Minibinder variants against a Flavobacteriaceae carboxypeptidase regulatory-like domain-containing protein

Target sequence: MKKLLVLFFVAICFACSGDDDTGTEEPVPCTEEFVYGLSVQVRDAATGAIISGGVTVVAQDGTYTETLDFMFDTHVGAGERPGVYTLTASKEGFVTKMAGPVTVELTEDMCHVITESVTIKLEAN

Starting minibinder, 77 residues: QPLFIFQPGYTEEFREYLRAFFRLYLRTGDLEEALRLLAAAYPDEEYYQILANFFHKHPDYLERPRVRERIREFLRQ

The predicted pose of the binder on its target:
Amino acid sequence: MKKLLVLFFVAICFACSGDDDTGTEEPVPCTEEFVYGLSVQVRDAATGAIISGGVTVVAQDGTYTETLDFMFDTHVGAGERPGVYTLTASKEGFVTKMAGPVTVELTEDMCHVITESVTIKLEAN
Amino acid sequence: QPLFIFQPGYTEEFREYLRAFFRLYLRTGDLEEALRLLAAAYPDEEYYQILANFFHKHPDYLERPRVRERIREFLRQ
């Protein structure tokens, strides 16, 4: 029943829009999952251990700037946002490190981003 | 794999924390009140920061009807 209603509304939208689409197929609705585009581990270069405290990771795409959020053992962000990101990881007592560019792309169906995983190793001063 | 909501790899402890938050949110209808009540009832600073960071960045996410339906399904598990 719900699928039939979606079919009806989606078909009407395609016909009304007049898009350049050469074929009309009912698109599968996007899932309600929230996907981060960036997943960044920051490790101590000397020990190899994850640094879990006092690290700031900033992602930048042109004028867009985002401080990533620490979640268990990674810094995450660029949620559902494609772009070309430069990453800057910093911590008191460590040399600031840059990484990238990291390209975050949409999935083929354009519903979500494809997560890019990055490791940044910080060296103590 | 860094999916925030409904990730199958979460521990049962963190899932219970999420259920508590979602019940508070559905009851109050207000993100800030739900977070305040959650912090008072379930003192876990790490779990709190994970949720607060996400929902403060994405306050409209909880307002989506299909997300609310998915939350109710999650609570029934």

The site on this carboxypeptidase regulatory-like domain-containing protein combined a loop stretch from Glu32 to Tyr36 with a stretch from Glu66 to Phe72. Each offered both acidic and aromatic side chains, and the binder met them with its N-terminal loop and helices 1, 3 and 4. All structures and changes in binding described here came from computational modelling of the interface, and none was measured. Mutations were all in the binder, and each variant was compared with its parent, the best design up to that point.

The first variant combined Phe6Tyr in the N-terminal loop with Glu69Arg in helix 4 and was predicted to bind worse. Phe6 had rested against target Glu33, whereas the tyrosine found no lasting contact. Arg69 gained a salt bridge to target Glu32, but the binder's Pro2 and Leu3 lost their packing and Phe4 lost its backbone hydrogen bond to target Phe34. The loosened loop may have outweighed the new charge pair, and the starting design remained the parent.

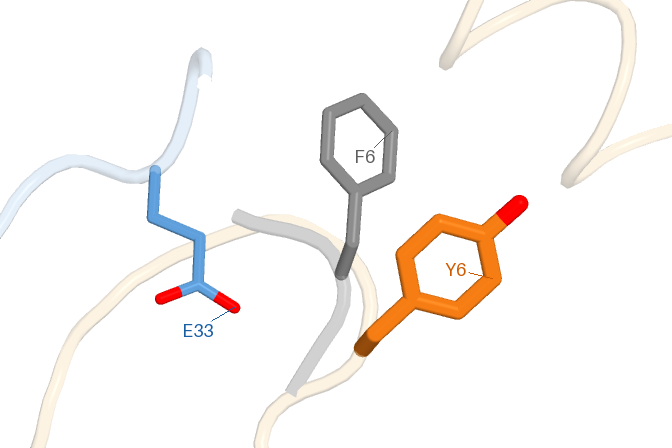
Phe6Tyr beside target Glu33, with the old side chain in gray, the new one in orange and target residues in blue. Each close-up shows one of several predicted models, with close polar atoms joined by dashes; the text goes by what most predictions agree on, which may be fewer bonds.

Phe54Leu, in helix 3, was predicted to bind far worse. The phenylalanine had sat against the rings of target Phe34 and Tyr36, and with leucine the model could not place the binder reliably. Leucine is hydrophobic but smaller and not flat, which suggested that this spot needed a particular shape.

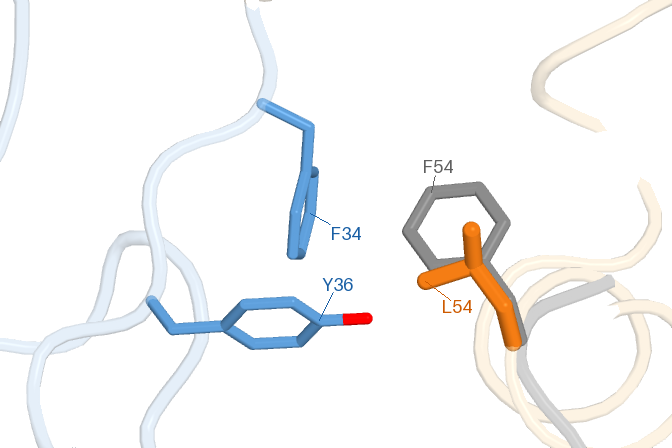
Phe54Leu laid onto the parent's pose, with target Phe34 and Tyr36.

With Glu46Pro, also in helix 3, predicted binding was far worse. Glu46 had only grazed target Phe72, yet the variant had no dependable docked position. Proline lacks the amide hydrogen used in helical hydrogen bonds and restricts the backbone, so it may have disturbed the helix carrying much of the interface.

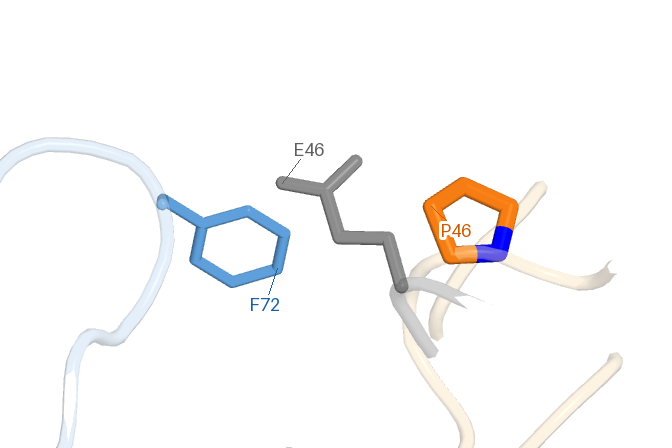
Glu46Pro superimposed on the parent's pose, near target Phe72.

Tyr61Trp was predicted to bind far worse. From helix 3, the tyrosine had hydrogen-bonded to the backbone of target Glu32 and packed against target Phe34. No convincing complex emerged with tryptophan, which is bulkier, lacks the hydroxyl and probably could not make both interactions together.

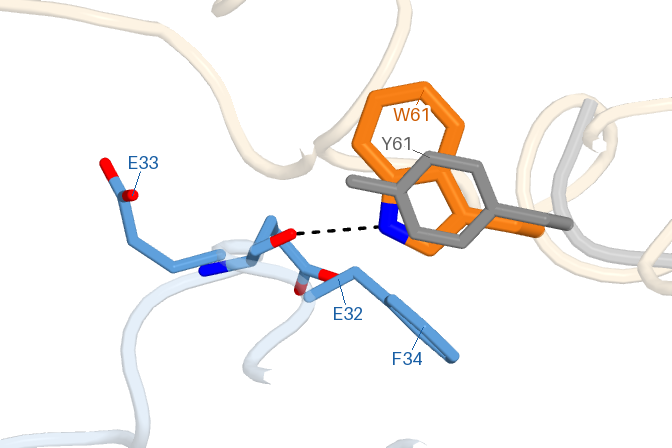
Tyr61Trp with target Glu32, Glu33 and Phe34.

Leu3Ile, in the N-terminal loop, was predicted to bind better and became the parent. Leucine had touched target Val35, while isoleucine lay against target Glu33. Branching close to the backbone favors extended conformations and might have helped seat the loop, although the exchange of contacts alone did not explain the gain.

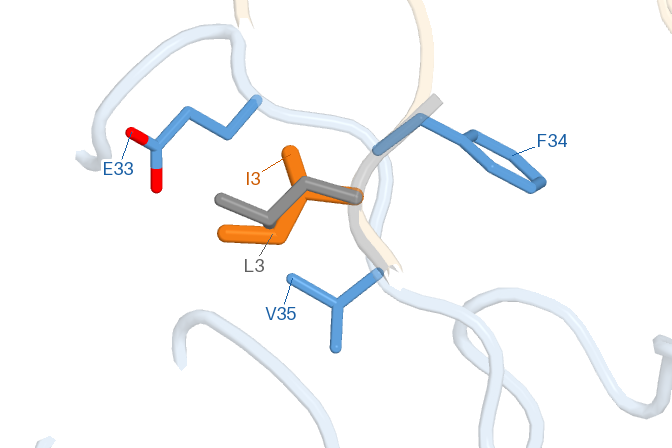
Leu3Ile with target Glu33, Phe34 and Val35.

The loop mutations Phe4Leu and Tyr10Gln together were predicted to bind far worse, so neither was kept. Both original rings had packed against target Met71. Leu4 retained the backbone hydrogen bond to target Phe34 but lost that packing, and Gln10 made no consistent contact. The binder shifted, bringing its Ile5 onto target Phe34 and its Phe6 onto target Met71, while Pro2 and Ile3 lost their contacts. Removing aromatic surface was a plausible cause, but the two mutations could not be separated.

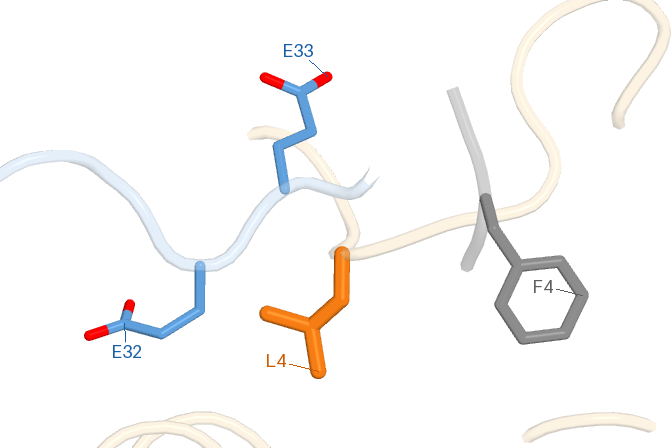
Phe4Leu with the parent laid onto the new pose, beside target Glu32 and Glu33.

A variant carrying His58Tyr and Pro59Arg, both in helix 3, was predicted to bind better. Histidine had contacted only target Phe34. Tyrosine kept that contact and reached target Gly79, packing against it and hydrogen-bonding to its backbone, which a glycine leaves accessible. Binder Tyr61 also gained packing on target Glu33, though Tyr10 lost its contact with target Met71 and Lys57 its packing on target Asp69. Position 59 had no persistent target contact in either form, but replacing proline could have steadied the helix, so either mutation may have contributed. Both were carried forward.

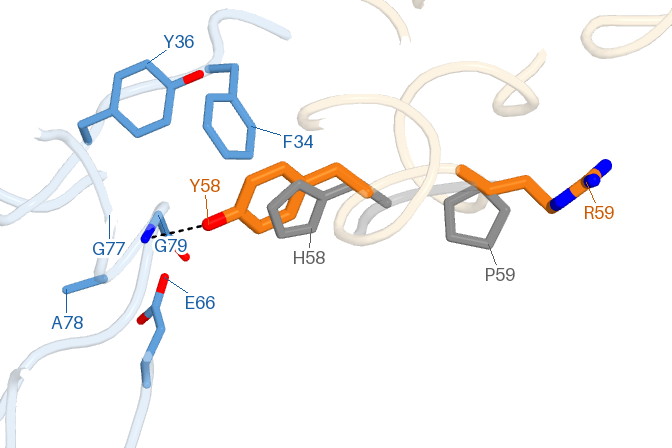
His58Tyr and Pro59Arg with target Phe34, Tyr36, Glu66 and Gly77 to Gly79.

Phe54Tyr was predicted to bind far worse than this new parent. The packing against target Phe34 and Tyr36 gave way to a complex the model could not settle on. Since the ring was retained, the added hydroxyl presumably crowded the site or was buried without a partner. Taken with the leucine result, this pointed to a close, nonpolar fit.

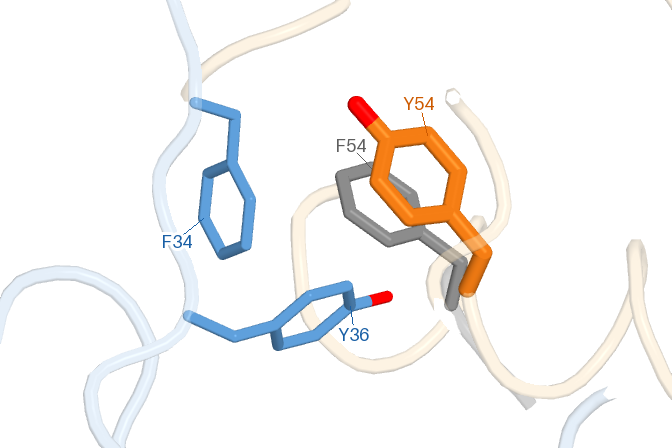
Phe54Tyr overlaid on the parent's pose, with target Phe34 and Tyr36.

For Phe14Arg, in helix 1, the prediction was far worse binding. Phe14 had packed against target Phe72, and the arginine variant yielded no trustworthy arrangement. A flexible, charged side chain was probably a poor substitute at this hydrophobic contact, despite the acidic residues elsewhere in the site.

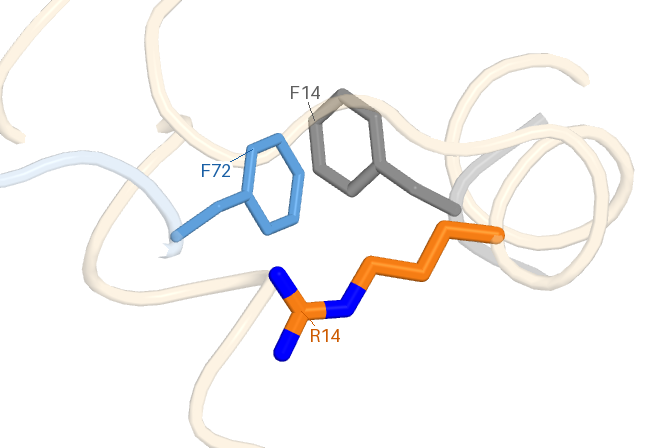
Phe14Arg placed on the parent's pose, next to target Phe72.

Gln7Phe in the N-terminal loop, paired with the reversion Tyr58His, was predicted to bind far worse and was dropped. Phe7 reached target Met71, where glutamine had made no stable contact, and the binder's Ile5 and Phe6 picked up contacts around target Phe34. His58, however, kept only target Phe34 and lost both interactions with target Gly79. Binder Asn53 and Lys57 also lost packing on target Asp69 and Glu66, respectively. This was consistent with a useful role for Tyr58, although the rearranged loop could also have been responsible.

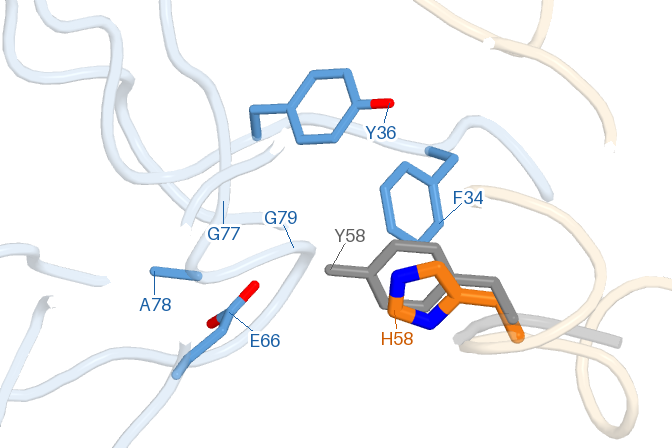
Tyr58His with target Phe34, Tyr36, Glu66 and Gly77 to Gly79.

Leu38Val, in helix 2, was predicted to bind better and was adopted into the parent. Neither side chain held a contact with the target, so the contacts offered no explanation. An indirect effect on the packing of the binder's helices was possible.

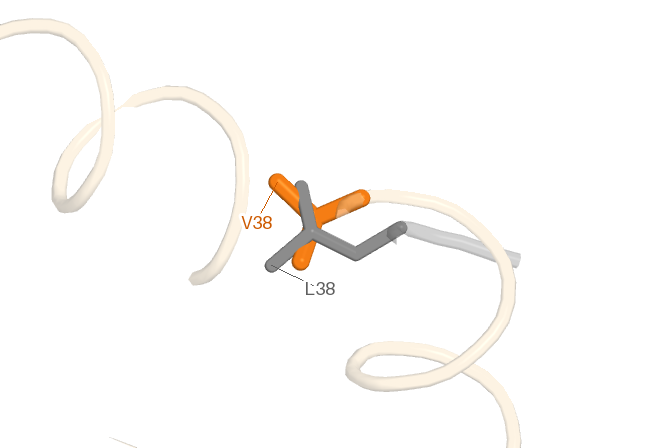
Leu38Val, with no target residue near enough to be drawn.

In helix 4, Val67Tyr with Arg70Asn gave far worse predicted binding. Tyr67 packed against target Glu32 as valine had, and Asn70, like the arginine, only brushed it. The differences lay elsewhere: binder Phe4 lost its backbone hydrogen bond to target Phe34, Phe6 left target Met71, and Tyr61 lost packing on target Glu32. New contacts from Tyr58 to target Tyr36 and from Tyr61 to the backbone of target Glu33 apparently did not compensate. Added bulk or the lost positive charge might have upset the fit.

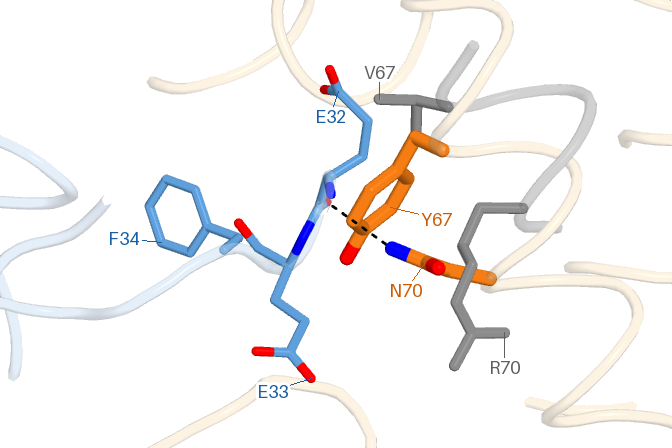
Val67Tyr and Arg70Asn with target Glu32, Glu33 and Phe34.

Phe4Leu, this time with Arg70Glu, was predicted to bind far worse. Leu4 still packed against target Glu33 but lacked the backbone hydrogen bond to target Phe34. Glu70 pressed against target Glu32, which arginine had scarcely reached, putting like charges together. Either change could have been costly.

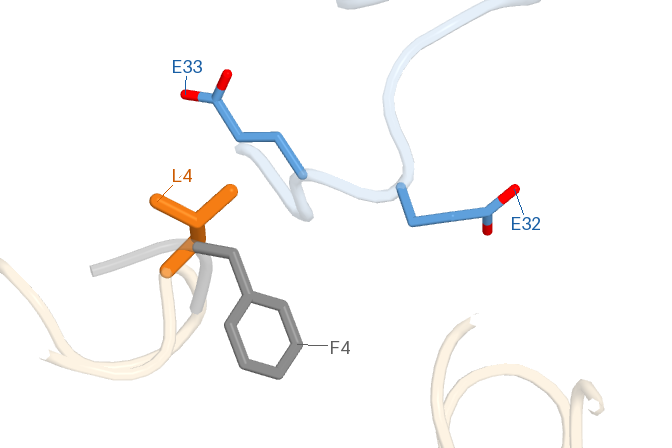
Phe4Leu beside target Glu32 and Glu33.

The pair Phe4Arg and Arg66Val was also predicted to bind far worse. Arg4 only skimmed target Glu33, Phe34 and Val35, losing the phenylalanine's packing and backbone hydrogen bond. In helix 4, Val66 still touched target Glu32 but could not form the arginine's salt bridge. Binder Arg70 gained a salt bridge to target Glu33, Ile3 reached target Tyr36, and Tyr10 replaced Phe6 on target Met71, evidently without making up the loss.

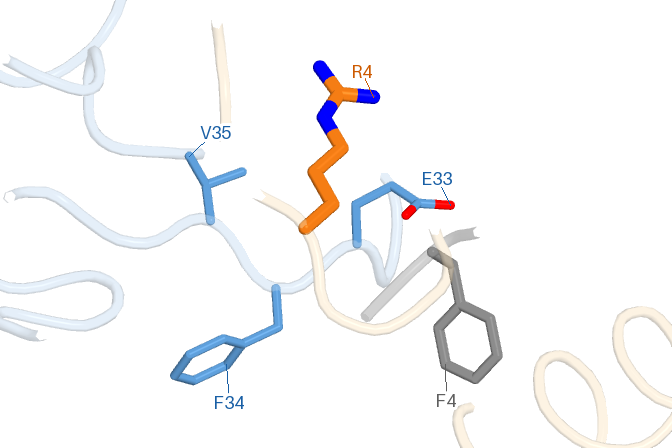
Phe4Arg with the parent laid onto the new pose, near target Glu33, Phe34 and Val35.

Phe54Ile was predicted to bind far worse, and the binder again had no reliable placement. Like leucine, isoleucine offered no flat ring to target Phe34 and Tyr36. With tyrosine also disfavored, the position appeared to need both the shape and the nonpolar character of phenylalanine.

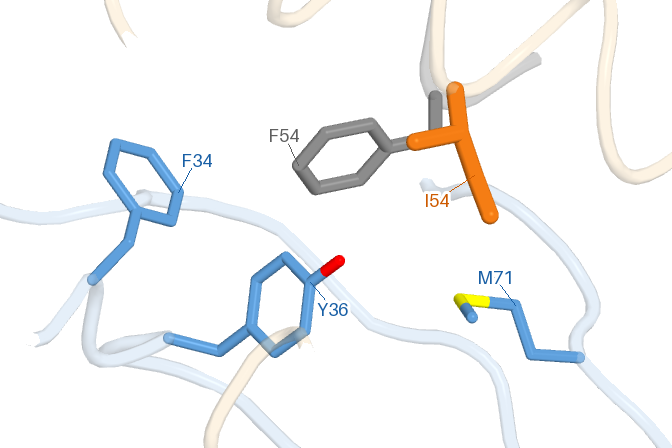
Phe54Ile with target Phe34, Tyr36 and Met71.

With Tyr61Thr, the design was predicted to bind far worse. Tyr61 had spanned target Glu32, Glu33 and Phe34 while hydrogen-bonding to the Glu32 backbone, and the threonine variant could not be docked with any certainty. Threonine has a hydroxyl but little reach, and tryptophan had offered a ring without the hydroxyl, so the site seemed to favor having both.

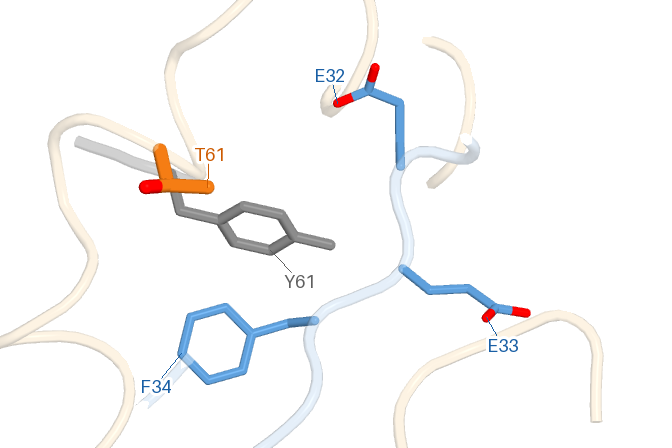
Tyr61Thr laid onto the parent's pose, with target Glu32, Glu33 and Phe34.

The best design overall carried Leu3Ile, Leu38Val, His58Tyr and Pro59Arg. It was predicted to bind far better than the starting design, with a confidently modelled interface.

Final sequence: QPIFIFQPGYTEEFREYLRAFFRLYLRTGDLEEALRLVAAAYPDEEYYQILANFFHKYRDYLERPRVRERIREFLRQ

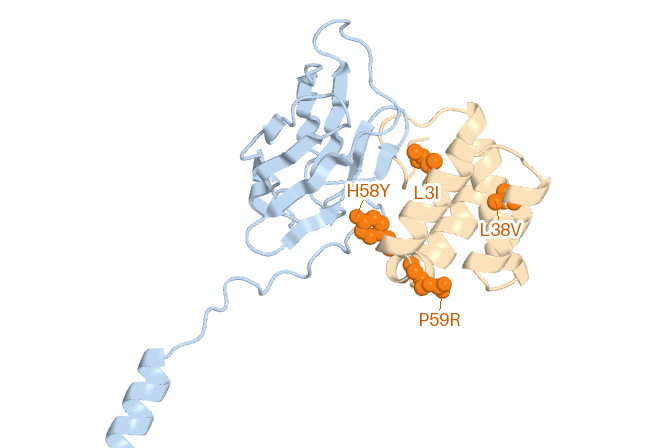
The whole final complex, with the target in pale blue, the binder in pale orange and side chains that differ from the start as orange spheres.

Overall, the predictions favored a binder that met this target's aromatic residues with well-fitted rings. Single mutations most clearly supported Phe54 against target Phe34 and Tyr36, Phe14 against target Phe72, and Tyr61 along target Glu32 to Phe34. Tyr58 reaching the target Gly79 backbone and Phe4 pairing with the target Phe34 backbone also looked favorable, although both were only changed alongside other positions. In the final model, the binder's Phe6, Pro8, Tyr10 and Ile50 covered target Met71 and Phe72 with hydrophobic surface. Positive side chains met the acidic residues, with Lys57 bridging target Glu66 and Asp69 and Arg66 pairing with target Glu32.

Isoleucine at binder position 3 and valine at 38 were preferred to leucine, for reasons the contacts left unclear. The predictions argued against even conservative replacements at 54 and 61, arginine at 14 and proline at 46. More tentatively, they disfavored removing positive charge from helix 4 near target Glu32, or gaining new contacts at the expense of the N-terminal loop's backbone hydrogen bond to target Phe34.